# A nanobody against a bacterial DUF2321 domain-containing protein

A tryptophan in a loop was the most distinctive residue of this site on a bacterial DUF2321 domain-containing protein. The rest was mostly loop as well, mixing aliphatic side chains with charges of both signs. Every structure and binding outcome here was computed, with no measured affinity behind it.

Target sequence: MHENWYDTAQICLNGHIANARWVSRPQHNQDFCTKCGAKTIINCVACESPIRGYYHIPGVAAPNPRAVPAYCYNCGKAYPWTEAALKAARDLSDDLDGLSKEEKDKLKGTLDDLVKDSPQTAVAAGRFERLLSKAGKSASESFRQILVDVVSETAKKIIFPDR

Starting nanobody: EVQLAESGGGLVEPGGSLRLSCAASGRISDFNSMGWGRQAPGKQRELVATIVDDTVIYYVDSVKGRFTISRDNAKNTVYLQMNSLKPEDTAVYYCNARGSPSTRHSEKSWGQGTQVTVSS

The predicted pose of the binder on its target:
Amino acid sequence: MHENWYDTAQICLNGHIANARWVSRPQHNQDFCTKCGAKTIINCVACESPIRGYYHIPGVAAPNPRAVPAYCYNCGKAYPWTEAALKAARDLSDDLDGLSKEEKDKLKGTLDDLVKDSPQTAVAAGRFERLLSKAGKSASESFRQILVDVVSETAKKIIFPDR
Amino acid sequence: EVQLAESGGGLVEPGGSLRLSCAASGRISDFNSMGWGRQAPGKQRELVATIVDDTVIYYVDSVKGRFTISRDNAKNTVYLQMNSLKPEDTAVYYCNARGSPSTRHSEKSWGQGTQVTVSS
């Protein structure tokens, strides 16, 4: 009997995928991230539902997912890497030299919509990109490092197109 | 075999403080996470706080700003400092630990629990 099913993703606390197939490829399971050394988890911190990984369709070989999920499908709680990235982005926004306080507040106001893939995401990403361009190239690279792995593909294409 | 030993529960007045401890022992020398859950009368058990290594990764909303989880990795011991206690915090508090995701000890283990009662 063959059914579609989600494998479990093993993801480090900084949001790097260690193994998208924790169930079906246990030989690749690892305690620590090879990119950053952080410990890995496999379950939602609030409700313990498994983190969704590779989606199995019988007879289909698809690539492993590249994006980490930002929120738990079962309880809606943000994963630790989502909360950490949003906090780091807010802290960085407060430290920008080229923006007024109002502009920093506007920049921070877009962040929740950047990690979601909702109708507001493209609008939020456009606002973010415009404010970020005013803050300068160094700021853009810092935000890329914090956000590129947690923002939606829609936001990523607008904010971090080919950098 | 995994053994979790909770202590520090008791009766306290509203606004008071308690510090829970839980030591892990047995065949559990390498835990990935430790934490606390609680079960109030007539309710399902809920997770309260979780720490992985030295990083706090979860607090339930009802305890944020009042409870602090910490861990002594050398002793495999987790602590829960509970300040500004309210009657709604009354519950049996259970310690939990989960081993490395890459080992057969990836399932969560629970202690026997310690009663916390907040009453005037």
């Amino acid at each position: 009997m063959h059914e579609n099913w989600y494998d479990t993703a093993q993801i480090c606390l900084n949001g790097h995928i260690a193994n998208a197939r924790w169930v079906s490829r246990p030989q690749h399971n690892q305690d620590f991230c090879t990119k950053c050394g952080a410990k890995t988890i496999i379950n939602c911190v609030a409700c313990e539902s498994p983190i969704r990984g590779y989606y199995h369709i019988p007879g289909v070989a698809a690539p492993n997912p590249r994006a980490v999920p930002a929120y738990c499908y079962n309880c809606g709680k943000a994963y630790p890497w989502t909360e950490a990235a949003l906090k780091a982005a807010r802290d960085l926004s407060d430290d920008l030299d080229g923006l007024s306080k109002e502009e920093k507040d506007k920049l921070k106001g877009t962040l929740d919509d950047l990690v979601k893939d909702s109708p507001q995401t493209a609008v939020a990403a456009g606002r973010f990109e415009r404010l970020l361009s005013k803050a300068g190239k160094s700021a853009s690279e810092s935000f890329r490092q914090i956000l590129v792995d947690v923002v939606s593909e829609t936001a990523k294409k607008i904010i971090f197109p080919d950098r | 075999e995994v053994q979790l030993a909770e202590s520090g529960g008791g009766l306290v007045e509203p606004g008071g403080s308690l510090r829970l401890s839980c030591a892990a022992s047995g065949r559990i020398s390498d835990f990935n996470s430790m934490g606390w859950g609680r079960q109030a009368p007539g309710k399902q058990r809920e997770l309260v706080a979780t720490i992985v290594d030295d990083t706090v990764i979860y607090y339930v909303d009802s305890v944020k700003g009042r409870f602090t989880i910490s861990r002594d990795n050398a002793k495999n011991t987790v602590y829960l400092q509970m300040n500004s206690l309210k009657p709604e915090d009354t519950a049996v508090y259970y310690c939990n630990a989960r081993g490395s995701p890459s080992t057969r000890h990836s399932e969560k283990s629970w202690g026997q629990g310690t009663q916390v009662t907040v009453s005037s």

Numbering ran sequentially along each chain, without an antibody scheme. In the starting model, the nanobody's CDR3 reached target Trp22, Asp31 and Glu48, while CDR2 lay against target Leu13, Lys39 and Val45. Each mutant carried changes to the nanobody and was compared with the working design, the best one up to that point.

## p.Ser100Gly/p.His105Pro/p.Glu107Pro

In CDR3, Ser100 had hydrogen-bonded to target Asp31, while His105 and Glu107 had no lasting contacts. The predicted effect was negative, and the starting nanobody remained the working design. No reliable pose emerged. Removing the hydroxyl or constraining the loop could have been responsible.

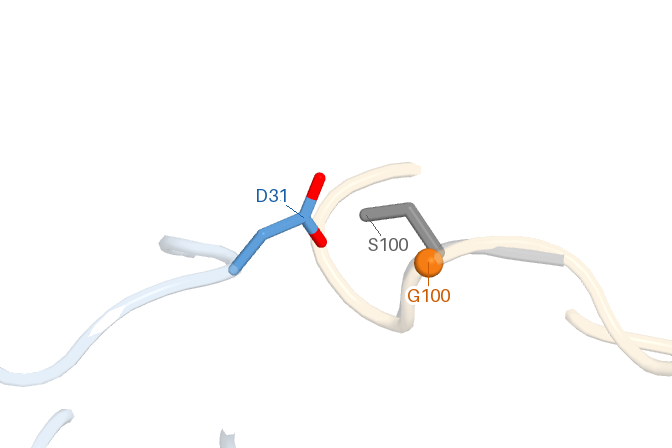
The p.Ser100Gly change beside target Asp31, with the old side chain in gray, the new in orange and the target in blue. The close-ups each come from a single predicted structure, whose polar contacts are dashed; the text goes by what most predictions agree on, which may be fewer bonds.

## p.Gly99Pro/p.Ser106Asn

Neither of these CDR3 residues had touched the target consistently. The mutant was predicted to bind more tightly and became the working design. Asn106 now rested against target Trp22, while Pro99 stayed clear of the target. The longer amide may have supplied useful contact, and proline may have steadied the loop, but their contributions could not be separated.

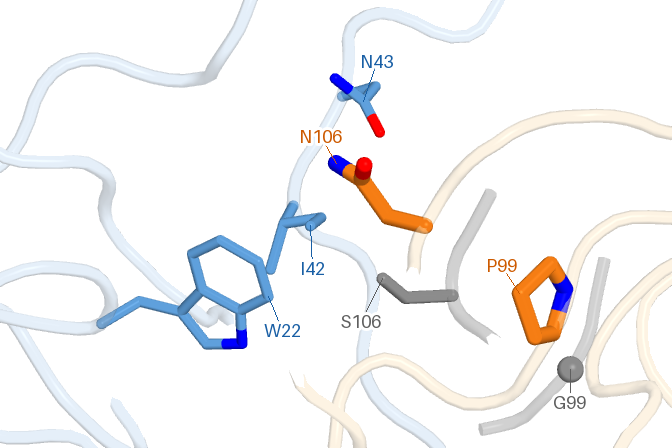
The p.Ser106Asn and p.Gly99Pro changes, with target Trp22, Ile42 and Asn43.

## p.Ser102Arg/p.Arg104Val/p.Glu107Pro

Ser102 had lain against target Gln30 and Asp31, hydrogen-bonding to the latter. Its CDR3 neighbors Arg104 and Glu107 had no stable partners. Together the changes had a positive predicted effect, and all were carried forward.

Arg102 formed a salt bridge with target Asp31, kept the Gln30 contact and hydrogen-bonded through its backbone to Asn29. Val104 packed against target Trp22 and Pro26, and the nanobody's Pro101 also settled onto Trp22. Pro107 made no steady contact. Pairing a cation with the aspartate and covering the indole with nonpolar groups were both plausible sources of the gain.

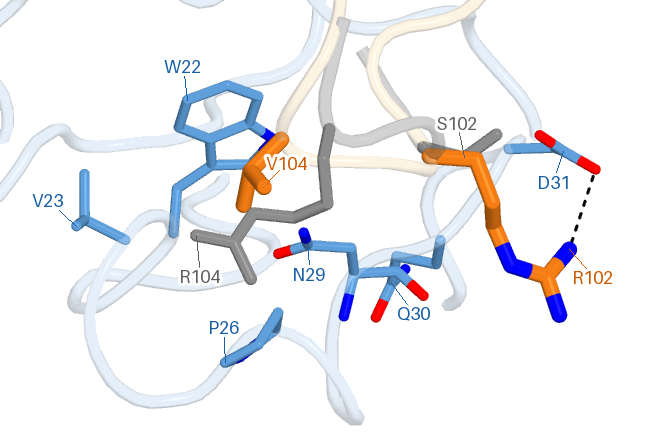
The p.Ser102Arg and p.Arg104Val changes, with target Trp22, Pro26, Asn29, Gln30 and Asp31.

## p.Pro101Ser/p.Arg102Ser

Pro101 had packed against target Trp22 and Ile42, with a backbone hydrogen bond to Trp22, and Arg102 had paired with target Asp31. This mutant was predicted to bind more weakly and was set aside.

Ser101 hydrogen-bonded to target Gln10, Trp22 and Thr40, and Ser102 to Gln30 and Asp31. However, the proline's packing, the salt bridge and the contact of nanobody Asn106 with Trp22 were gone. New hydrogen bonds, which must compete with water, apparently did not make up for them.

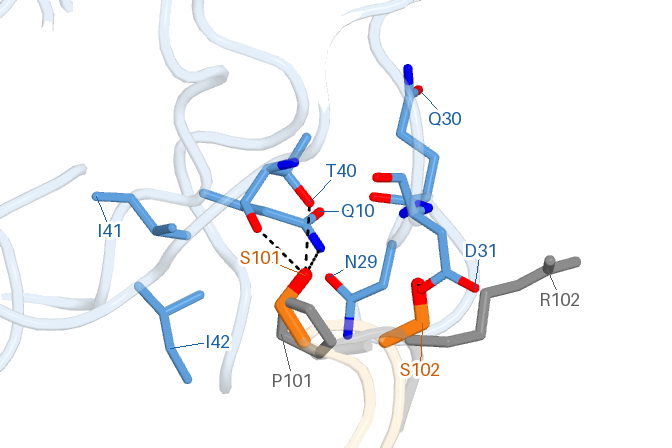
The p.Pro101Ser and p.Arg102Ser changes, with target Gln10, Gln30, Asp31, Thr40 and Ile42.

## p.Pro101Lys/p.Arg102Ser/p.Val104Tyr

Pro101 and Val104 had both leaned on target Trp22, and Arg102 had bridged to target Asp31. The predicted effect was strongly negative, so the working design stood. The complex could not be modelled with confidence. Two compact residues had grown larger as the salt-bridging arginine was removed, and any of these changes might have disrupted the fit.

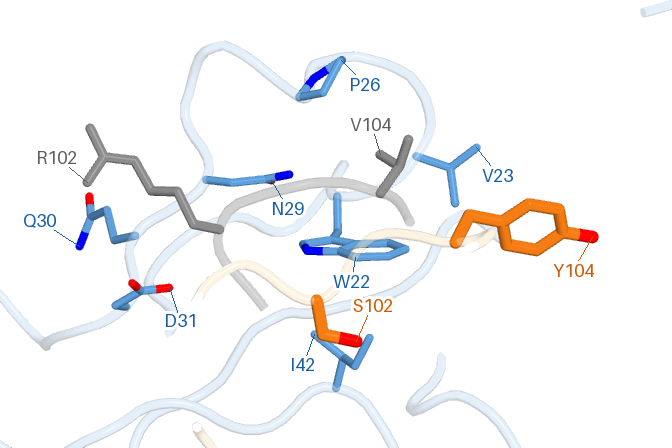
The p.Val104Tyr and p.Arg102Ser changes, with target Trp22, Pro26, Asn29 and Asp31.

## p.Phe31Leu

The nanobody's Phe31, in CDR1, had hydrogen-bonded through its backbone to target Lys39. Predicted binding was essentially unchanged, and phenylalanine was retained. Leu31 made the same bond, suggesting that the contact did not need an aromatic ring.

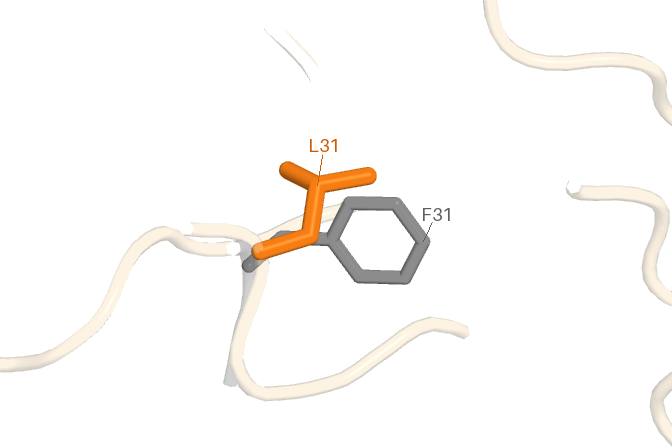
The p.Phe31Leu change, with no target residue near enough to be drawn.

## p.Ser100Gly

The hydroxyl of Ser100 had hydrogen-bonded to target Asp31. Removing it had a negative predicted effect, and serine stayed. Gly100 had no steady contact. Nanobody Pro101 gained a contact with target Thr40, but it and Asn106 stopped packing against Trp22, and nanobody Asp53 lost its salt bridge to target Lys39. Such scattered losses suggested that the serine helped position the loop, which flexible glycine would do poorly.

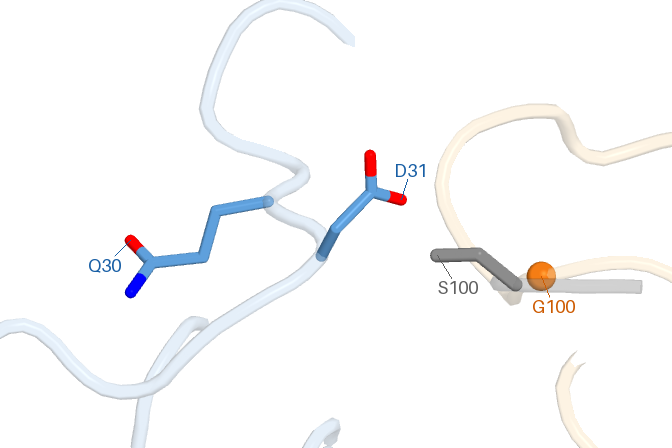
The p.Ser100Gly change, with target Gln30 and Asp31.

## p.Arg102Tyr

Arg102 had touched target Asn29 and Gln30 and paired its charge with Asp31. With tyrosine there, the nanobody was predicted to bind far more weakly, and the change was dropped. No dependable pose was found. A stiff, neutral ring probably suited this polar, acidic spot less well than arginine's flexible, charged chain.

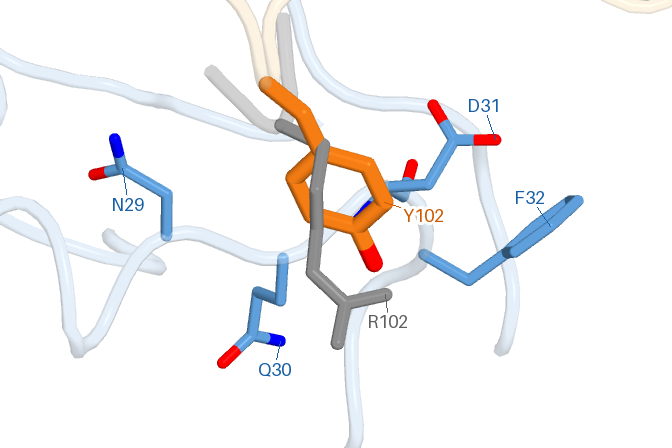
The p.Arg102Tyr change, with target Asn29, Gln30, Asp31 and Phe32.

## p.Asn32Asp/p.Val52Ser/p.Val104Arg

Asn32 in CDR1 had touched target Lys39 and hydrogen-bonded to the Thr40 backbone. Val52 in CDR2 had packed against target Leu13 and Lys39, and Val104 against Trp22 and Pro26. The predicted effect was sharply negative, and none was kept. The pose was uncertain. Losing the amide donor or either valine's nonpolar contact might have contributed, although the starting design had accommodated Arg104.

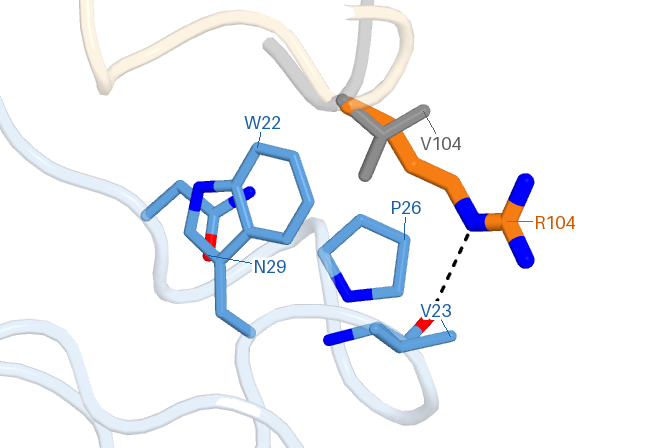
The p.Val104Arg change, with target Trp22, Val23, Pro26 and Asn29.

## p.Arg98Asn

Arg98, at the base of CDR3, had formed a salt bridge with target Glu48. This single change was predicted to make binding much weaker, so arginine was retained. Asn98, shorter and uncharged, found no regular partner, and nanobody Pro101 and Asn106 lost their packing against target Trp22. The salt bridge may therefore have anchored the rest of the loop.

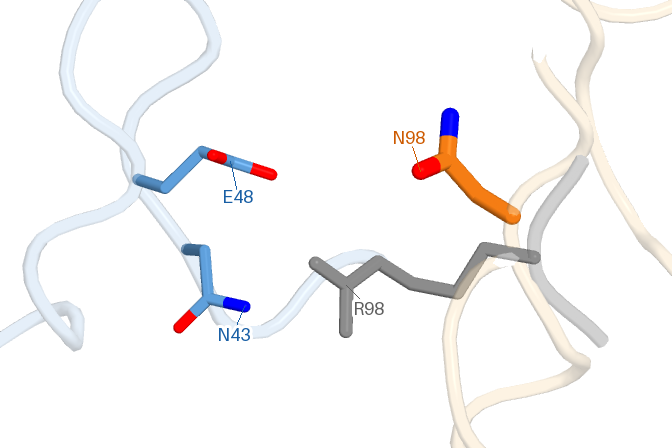
The p.Arg98Asn change, with target Asn43 and Glu48.

## p.Asn32His/p.Arg102Tyr

Asn32 had contacted target Lys39 and the Thr40 backbone, while Arg102 had engaged target Asn29, Gln30 and Asp31. The predicted effect was negative, leaving the working design in place.

His32 preserved the asparagine's contacts. Tyr102 lay against target Ile41 and Ile42, hydrogen-bonding to Asn43 and, through its backbone, to Asp31. Meanwhile, nanobody Arg98 lost its salt bridge, and Ser100 and Pro101 lost their hydrogen bonds. The ring seemed to have found a home at the expense of its neighbors. The contacts did not explain why the decline was smaller than with tyrosine alone.

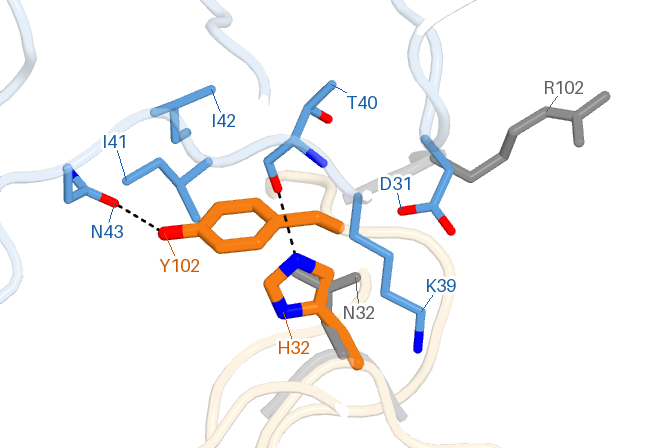
The p.Arg102Tyr and p.Asn32His changes, with the old nanobody laid onto the new pose beside target Asp31, Lys39, Thr40, Ile41, Ile42 and Asn43.

## p.Val52Gln/p.Ile57Leu/p.Asn106Asp

In CDR2, Val52 had rested on target Leu13 and Lys39, and Ile57 on Leu13, Val45 and Pro80. Asn106 had touched target Trp22. The mutant was predicted to bind much more weakly and was discarded. With no trustworthy pose, the cause stayed open. Candidates included a polar group against the leucine, altered branching at position 57 and a negative charge beside the indole.

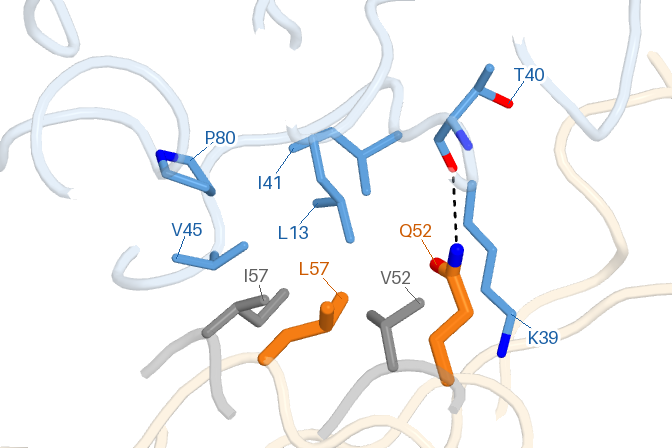
The p.Ile57Leu and p.Val52Gln changes, with target Leu13, Lys39, Val45 and Pro80.

## p.Asp53Tyr

Asp53 in CDR2 had packed against target Lys39 and formed a salt bridge with it. Tyrosine's predicted effect was negative, and aspartate stayed. Tyr53 still touched the lysine but could not pair with its charge, the likeliest cost. Nanobody Arg102 gained packing against target Asn29, while Ile57 slipped off target Pro80 and Pro101 stopped packing against Trp22.

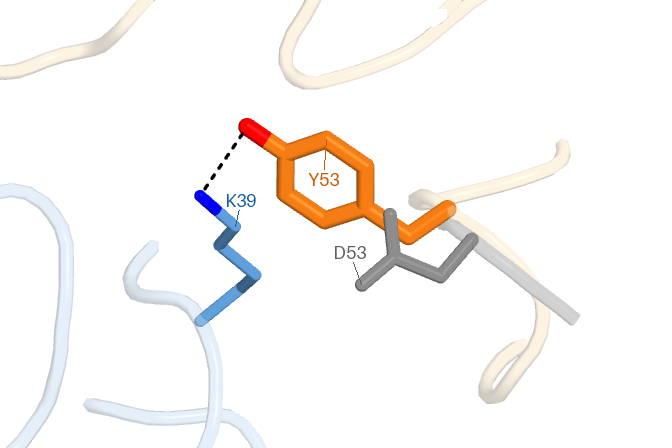
The p.Asp53Tyr change beside target Lys39.

## p.Phe31Pro/p.Asn32Ile/p.Arg98Thr

The nanobody's Phe31 and Asn32 had hydrogen-bonded to target Lys39 and Thr40, respectively, and Arg98 had paired with target Glu48. The predicted effect was heavily negative, and the working design was kept. No convincing pose resulted. Losing Arg98 might have sufficed, given the asparagine mutant, but proline also lacked a backbone NH and isoleucine a polar side chain.

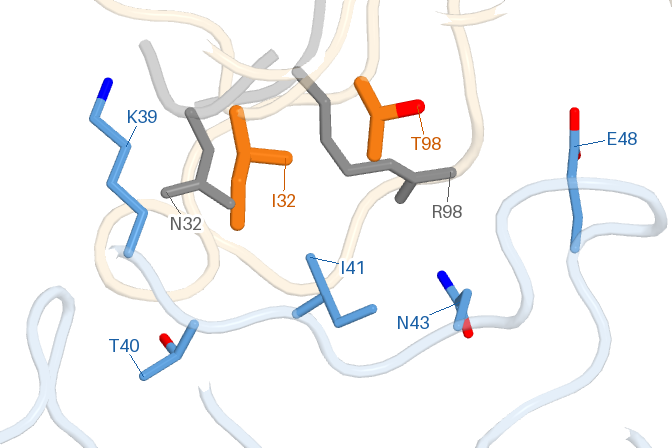
The p.Asn32Ile and p.Arg98Thr changes, with target Lys39, Thr40, Asn43 and Glu48.

## p.His105Pro

His105 in CDR3 had made no persistent target contact. The mutant was predicted to bind more tightly and became the working design. Pro105 only grazed target Trp22, while nanobody Arg98 gained a hydrogen bond to target Asn43. So little direct contact suggested that proline helped by shaping the loop. It had also appeared in the first mutant, in a different background and alongside p.Ser100Gly, which was unfavorable alone.

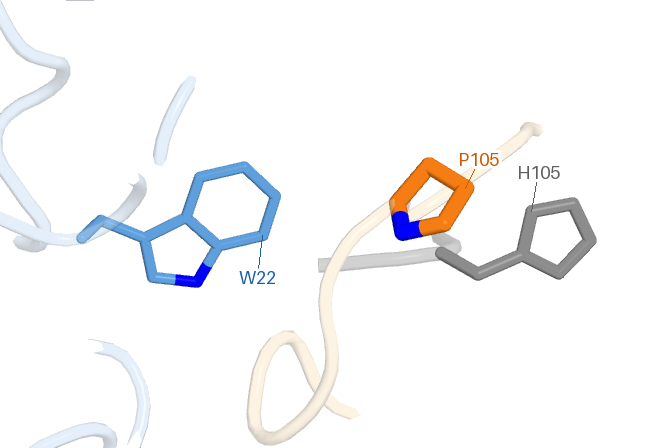
The p.His105Pro change beside target Trp22.

## The resulting design

The best design overall carried p.Gly99Pro/p.Ser102Arg/p.Arg104Val/p.His105Pro/p.Ser106Asn/p.Glu107Pro, all in CDR3. It was predicted to bind far more tightly than the starting nanobody, with a confidently modelled interface.

Final nanobody: EVQLAESGGGLVEPGGSLRLSCAASGRISDFNSMGWGRQAPGKQRELVATIVDDTVIYYVDSVKGRFTISRDNAKNTVYLQMNSLKPEDTAVYYCNARPSPRTVPNPKSWGQGTQVTVSS

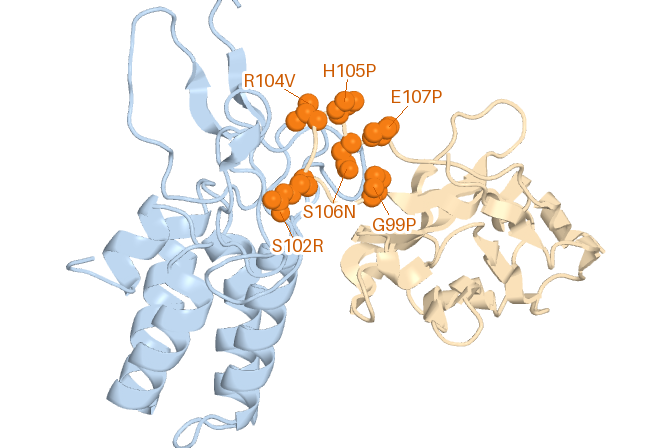
The whole final complex, with the target in pale blue, the nanobody in pale orange and the side chains that differ from the start as orange spheres.

## What this target wanted from a binder

The predictions favored complementary charges: nanobody Arg98 for target Glu48, Arg102 for target Asp31 and Asp53 for target Lys39. Each was backed by a single substitution, as was Ser100, whose hydroxyl also engaged Asp31.

They also favored modestly sized side chains around target Trp22 and Ile42, namely nanobody Pro101, Val104 and Asn106, and nonpolar Val52 and Ile57 over target Leu13. That evidence came only from combined changes. Prolines at nanobody positions 99, 105 and 107 accompanied predicted gains, although only Pro105 was tested alone. Position 31 tolerated leucine, and asparagine or histidine at 32 could bond to the target's Thr40 backbone.

Several other nanobody contacts were never varied: Leu47 and Lys108 with target Glu48, Tyr58 with Val45 and Ala46, and Asp61 with Lys77. Nanobody Lys64 also remained near the like charge of target Lys77.

The predictions argued against glycine at nanobody position 100, neutral replacements at 53, 98 or 102, and trading the packing around target Trp22 for extra hydrogen bonds.